# Editing a nanobody against a lysozyme inhibitor domain

The starting design is a nanobody that sits across the strands of a C-type lysozyme inhibitor domain-containing protein from Burkholderiales.

Target sequence: MTHSRSALAACAVLALLGSASANAAPAPGHYDARLCVATSDAAPSCGPARVDWRSGQRVQVQISDVVYRLKLHSSQLDVVLMQGSMQLDEFSADYAWQGDTLQFADRDKGARYELQLGARKR

Starting nanobody: DVQLVESGGGLVQAGGSLGLSCAASGTDVKNYVAGWYRQAPGKQREMVATSSPTGKAFYADSAKGRFTISRDNAKNTVYLQMNSLKPEDTAVYYCNYMNVYVPPFGPTYWGQGTQVTVSS

Co-folded model of the target and the binder:
């Protein structure tokens, strides 16, 4: 019996980071998600979110009674932060995809955001 | 321990002005949304104005054009300048700070309130 187990520990992970692939937005639907935010030099802090990904690249990220309304354009996104009918904030930012994670930053506040999409619920 | 102390309320005639302030202690609120709310007798508390950490201001329709929110993060203080006051502005005014950016969100901090009475 010949047992040539070539245990090739293929570390292909490093070769895939060269071109940031801006893959397409996820299919419209409802997603469980996690929103992570880091301010200044602090470590990220994360919490659960519910996501409604709508047609036309409009996204609602619900956290408790607060909603981030996102509109994704080709290179930038717009954010409007709502509590009920009251607007709390707004900004625009460049964005990037890292796998199922949408990354963007509010440069004026020094805040970096990661929306980590999970399972599609419907 | 976080405390918010509102001040500047009082009695004013219709058409008059008042400036409210809310000083925070016990935490740094520079990354919080600051808000002014009011509650008239027998009514639910309603949001009047909000200020983002960078000073962007947003208003309820009833306040637009008459009220101005501002903040001084170095003093941990938020202000509400109220002009052209009407009797329907009579209420207890409360400030708060909301952590709506860094999960987990909350808690929301509230002050004790300051009475504003607008006589006709």
């Amino acid at each position: 019996m010949t047992h040539s187990r070539s245990a090739l520990a293929a570390c292909a992970v490093l070769a895939l980071l060269g071109s940031a692939s801006a893959n397409a937005a996820p299919a419209p639907g409802h997603y469980d998600a996690r929103l992570c935010v880091a301010t200044s030099d602090a470590a990220p802090s994360c919490g659960p979110a519910r996501v409604d990904w709508r047609s036309g690249q409009r996204v609602q990220v619900q956290i408790s009674d607060v909603v981030y309304r996102l509109k994704l354009h080709s290179s930038q996104l717009d954010v409007v932060l709502m509590q009920g009918s009251m607007q709390l904030d707004e900004f625009s930012a460049d964005y990037a995809w890292q796998g199922d994670t949408l990354q963007f930053a509010d440069r004026d506040k020094g805040a970096r955001y990661e929306l980590q999409l999970g399972a599609r619920k419907r | 321990d976080v405390q918010l102390v509102e001040s500047g309320g009082g009695l004013v005639q219709a058409g008059g002005s008042l400036g409210l302030s809310c000083a925070a202690s016990g935490t740094d609120v520079k990354n919080y949304v600051a808000g002014w709310y009011r509650q008239a007798p027998g009514k639910q508390r309603e949001m009047v104005a909000t200020s983002s950490p960078t000073g962007k201001a947003f208003y309820a329709d009833s306040a637009k054009g008459r009220f101005t929110i501002s903040r001084d993060n170095a003093k941990n203080t938020v202000y509400l300048q109220m002009n052209s006051l009407k009797p329907e502005d009579t209420a207890v005014y409360y400030c708060n700070y909301m952590n709506v950016y860094v999960p987990p969100f909350g808690p929301t901090y509230w002050g004790q309130g300051t009475q504003v009475t607008v006589s006709s």

Residues are numbered sequentially along each chain, not by an antibody scheme. The nanobody's CDR2 follows the target strand from Q87 to E90 and reaches K109. In CDR3, P103 and F105 cover a largely hydrophobic target patch that includes L35, V37, I63 and Y68. Every binding verdict here is computed from predicted structures, with nothing measured. Each trial edits the baseline, the best design so far.

## 1. Y101K

What does Y101K do in CDR3? It is predicted to diminish binding greatly. The tyrosine lies against target K109, and the lysine keeps that neighbor while adding T39. Binder V100 loses its backbone hydrogen bond to target Y68. Placing two positive charges together probably contributes to the loss.

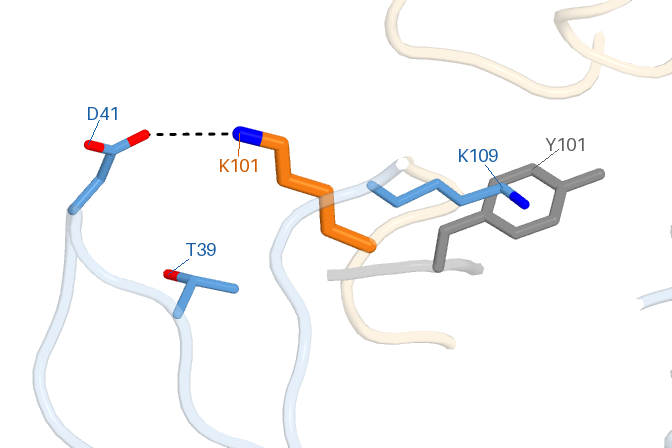
Y101K beside target T39, D41 and K109 (blue), with the old side chain (gray) overlaid on the pose of the new (orange). Dashes in these pictures mark polar contacts in a single prediction; some don't hold up in repeat predictions, and the text doesn't count them.

## 2. Y32L

How does Y32L in CDR1 fare? Predicted binding is improved, and the edit enters the baseline. Neither side chain touches the target consistently, and binder Y37 loses its hydrogen bond to target Q83, so the contacts do not explain the gain.

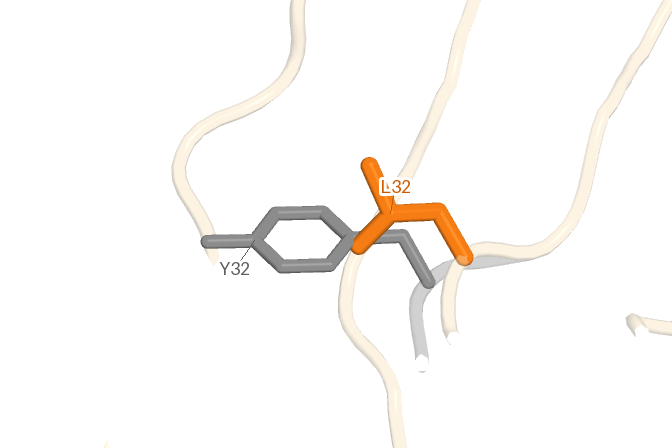
Y32L, with no target residue near enough to show.

## 3. S52D

Does CDR2 accept the charge of S52D? Predicted affinity is much lower. Serine rests against target D89. Aspartate forms a salt bridge with target K109 but also sits near the negative D89, and that repulsion likely outweighs the new pairing.

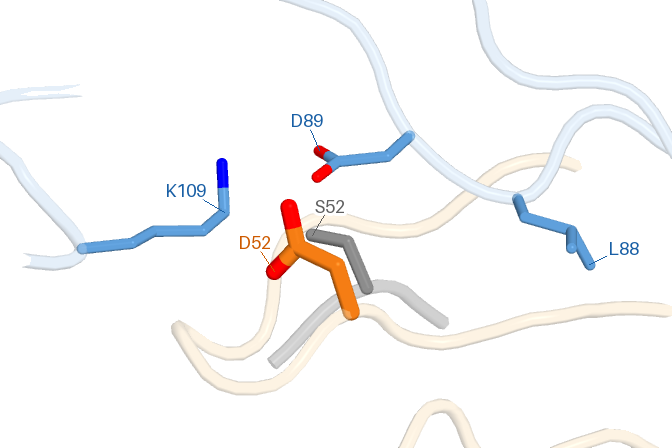
S52D with target L88, D89 and K109.

## 4. T50D

What follows from T50D, also in CDR2? The result is a far poorer predicted binder. Threonine hydrogen-bonds to the backbone of target Q87 and touches L88, whereas aspartate keeps only the L88 contact. Trading a bonded hydroxyl for a charge beside leucine is the probable cost.

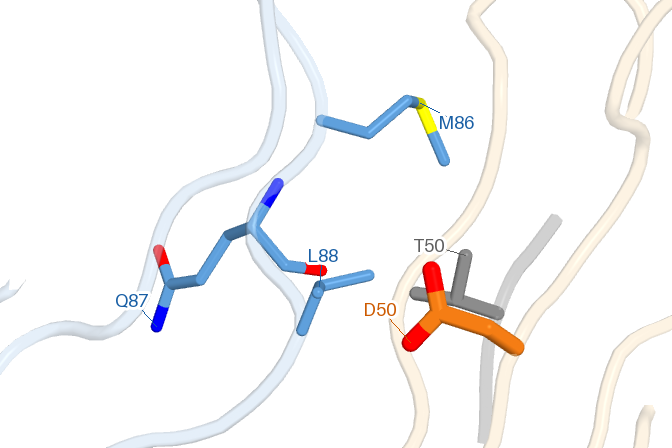
T50D with target M86, Q87 and L88.

## 5. T54R

What happens when T54R lengthens a CDR2 side chain? Predicted binding is reduced. Threonine only grazes target D108 and K109. Arginine forms salt bridges with target D106 and D108 and hydrogen-bonds to the E90 backbone. However, it approaches the positive K109, which loses contact with binder P53, and this may outweigh the added bonds.

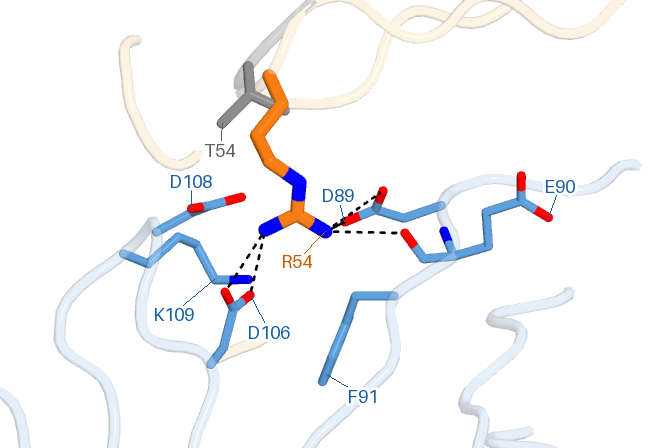
T54R among target E90, D106, D108 and K109.

## 6. K56Y and P103D

How do K56Y and P103D fare together? They are predicted to diminish binding sharply. In CDR2, tyrosine gives up lysine's hydrogen bond to the target E90 backbone and finds no lasting partner. In CDR3, aspartate hydrogen-bonds to target S45 but abandons proline's contacts with V37, C46 and G47. This trial alone cannot separate their effects.

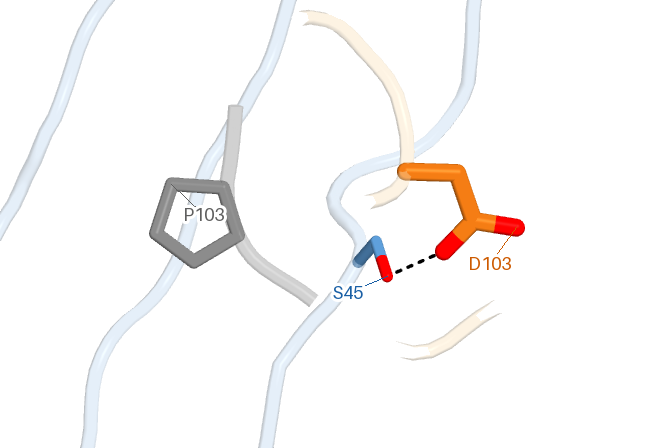
P103D near target S45, with the old binder overlaid on the new pose.

## 7. P103D

What does P103D do alone? Predicted affinity is again much lower, so the drop does not require K56Y. Aspartate once more exchanges target V37, C46 and G47 for S45. One hydrogen bond apparently cannot replace nonpolar contact with this patch.

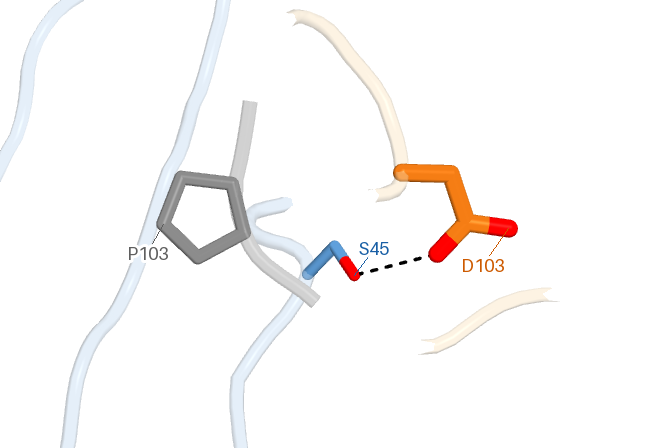
P103D alone near target S45, with the old binder overlaid on the new pose.

## 8. V100R and Y101E

What comes of pairing V100R with Y101E in CDR3? Predicted binding is essentially unchanged, and the baseline stays. Arginine retains target V66 and L88 and adds a salt bridge to D65 and a hydrogen bond to Q83. Glutamate pairs with target K109, but loses tyrosine's L81 contact and replaces its hydrogen bond to D89 with a like-charge encounter. Gains and losses may cancel.

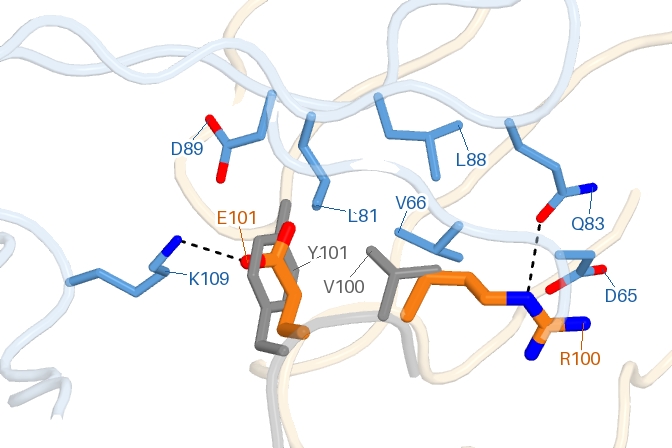
V100R and Y101E with target D65, V66, Q83, D89 and K109.

## 9. Y59L

Does Y59L in CDR2 make a difference? Predicted affinity stays about level, and the edit is not kept. Both residues merely brush target M86, suggesting that this side chain contributes little.

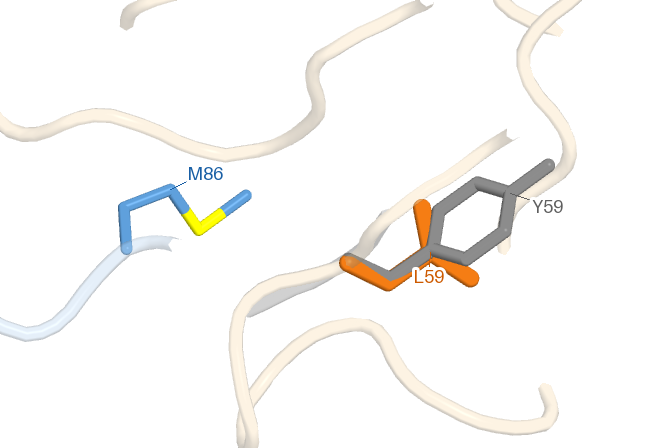
Y59L beside target M86.

## 10. V102R

How does CDR3 respond to V102R? The edit is predicted to boost binding and joins Y32L in the baseline. Valine hardly reaches target V37, T39 and S45. Arginine lies along V37, A42 and S45 and hydrogen-bonds to the A43 backbone. Its length and polar tip seem to put an underused position to work.

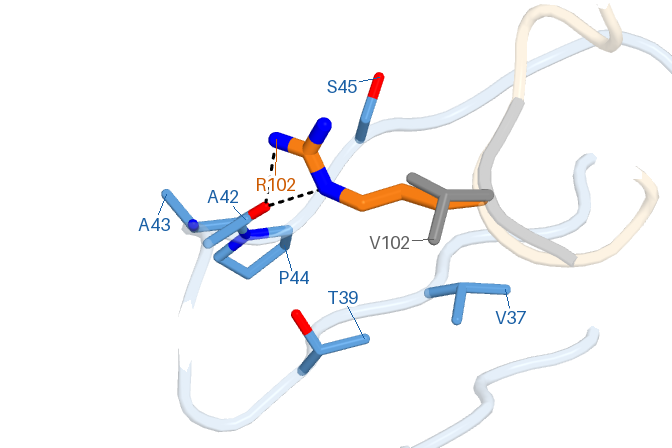
V102R with target V37, A42, A43 and S45.

## 11. S52D and P103G

What happens when S52D accompanies P103G? Predicted binding is greatly reduced. The model cannot place this binder reliably, so its contacts are unknown. Glycine removes the ring that meets target V37, C46 and G47, but S52D causes a large drop alone in trial 3, leaving glycine's share uncertain.

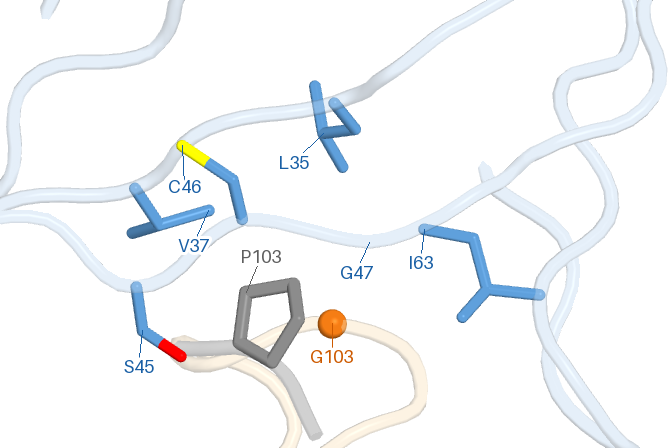
P103G with target V37, S45, C46 and G47.

## 12. P103I

What does a branched hydrocarbon do in P103I? Predicted binding is about the same, so the baseline keeps proline. Isoleucine preserves proline's contacts, including the backbone hydrogen bond to target S45, and adds L35, C36 and I63. Binder V100 meanwhile loses its hold on target V66, Y68 and L88, perhaps offsetting the gain.

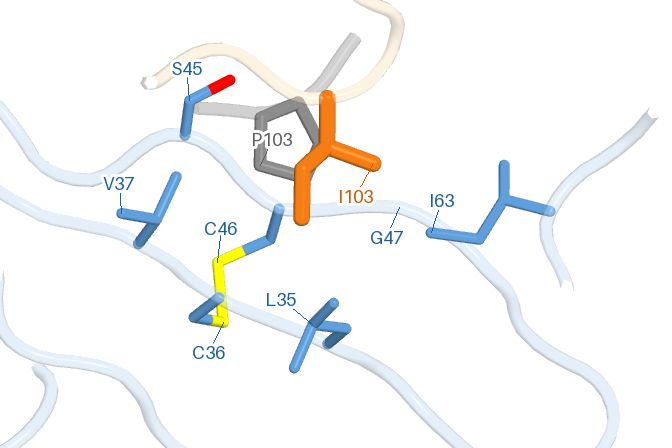
P103I with target L35, C36, V37, S45 and I63.

## 13. T54N

How does the neutral amide of T54N fare? Predicted affinity hardly moves, and threonine stays. Both residues skim target D108 and K109, and asparagine also skims D89. Such faint contact may explain why either small polar residue serves.

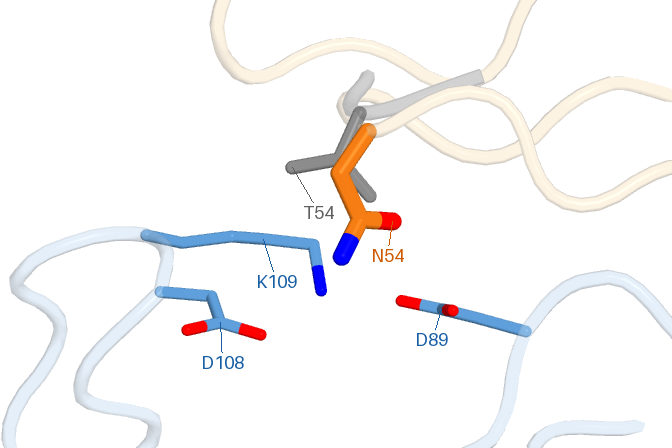
T54N near target D89, D108 and K109.

## 14. T50M and Y101D

What is the effect of T50M with Y101D? The pair yields a poorer predicted binder. Methionine still touches target M86 and L88 but lacks the hydrogen bond to the Q87 backbone. Aspartate gains a salt bridge to target K109 and a hydrogen bond to Y113 while losing L81 and D89. Either edit could be responsible.

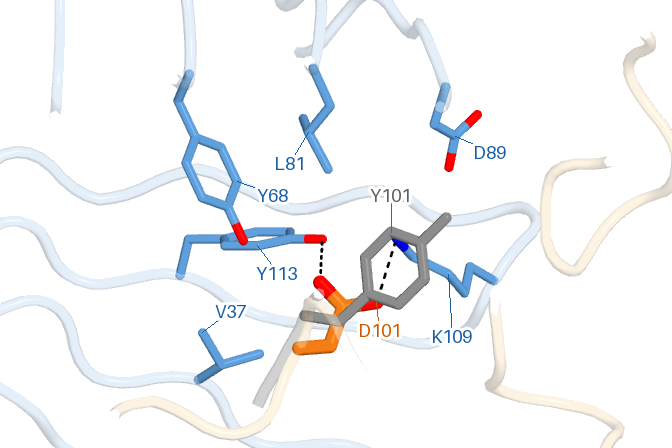
Y101D with target V37, L81, D89, K109 and Y113.

## 15. F58V and Y59M

What if F58V and Y59M replace neighboring CDR2 rings? Predicted affinity is far lower. Phenylalanine spans target Q87 through E90, whereas valine reaches only E90. Methionine loses a faint touch on target M86. Since position 59 tolerates leucine, F58V is the likelier cause, though it is not tested alone.

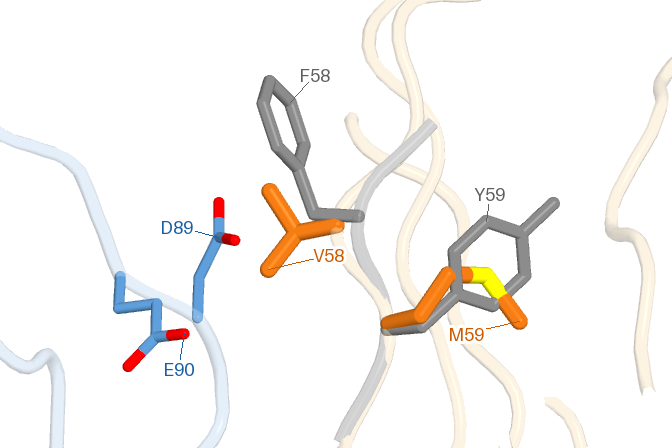
F58V and Y59M near target D89 and E90, with the old binder overlaid on the new pose.

## 16. P103I and G106F

How does P103I fare alongside G106F in CDR3? Predicted binding is improved, and both enter the baseline. Isoleucine meets target L35, S45, C46 and I63. Where glycine has no consistent contact, phenylalanine covers target I63 and V66. Because P103I alone changes little, the gain probably comes from the ring covering this nonpolar surface, possibly with isoleucine's help.

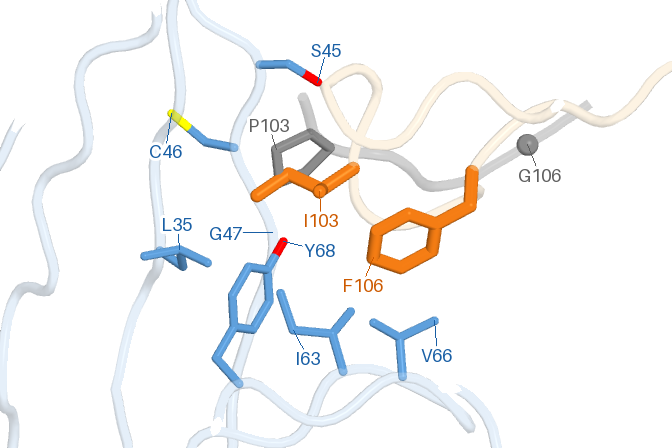
P103I and G106F with target L35, S45, C46, I63 and V66.

## 17. T50S

Does removing a methyl group through T50S matter? Predicted binding is effectively unchanged, and the baseline stands. Serine keeps the hydrogen bond to the target Q87 backbone and touches M86. Aspartate and methionine both lose that bond, so the hydroxyl appears to be the useful feature.

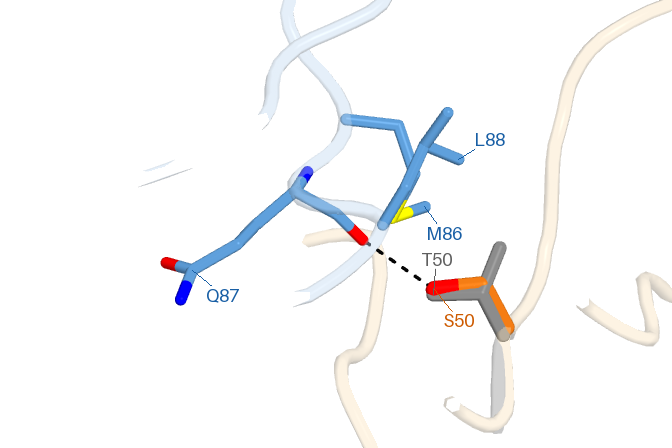
T50S with target M86, Q87 and L88.

## The final design and what the target wants

The best design carries Y32L, V102R, P103I and G106F, and is a far better predicted binder than the start, with a confidently modelled interface.

Final nanobody: DVQLVESGGGLVQAGGSLGLSCAASGTDVKNLVAGWYRQAPGKQREMVATSSPTGKAFYADSAKGRFTISRDNAKNTVYLQMNSLKPEDTAVYYCNYMNVYRIPFFPTYWGQGTQVTVSS

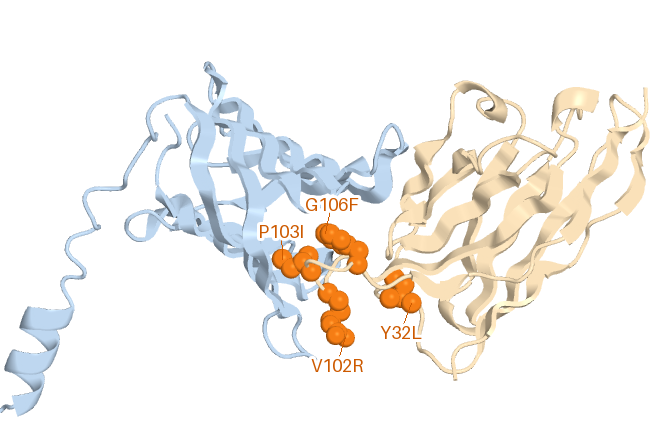
The final complex, with the target pale blue, the binder pale orange and the changed side chains as orange spheres.

In the binder's CDR2, the predictions favor a small hydroxyl residue at 50 for the target Q87 backbone, serine at 52, a small neutral residue at 54 and probably an aromatic ring at 58 across target Q87 to E90. In CDR3, they favor keeping tyrosine at 101, with arginine at 102 reaching the target A43 backbone and nonpolar residues at 103 and 106 covering target L35, I63 and V66. Leucine at binder position 32 is favored for reasons the contacts leave unclear.

The predictions disfavor aspartate at binder positions 50, 52 and 103, and positive charges at 54 or 101, near target K109. A new salt bridge appears to offer little when it also brings like charges together.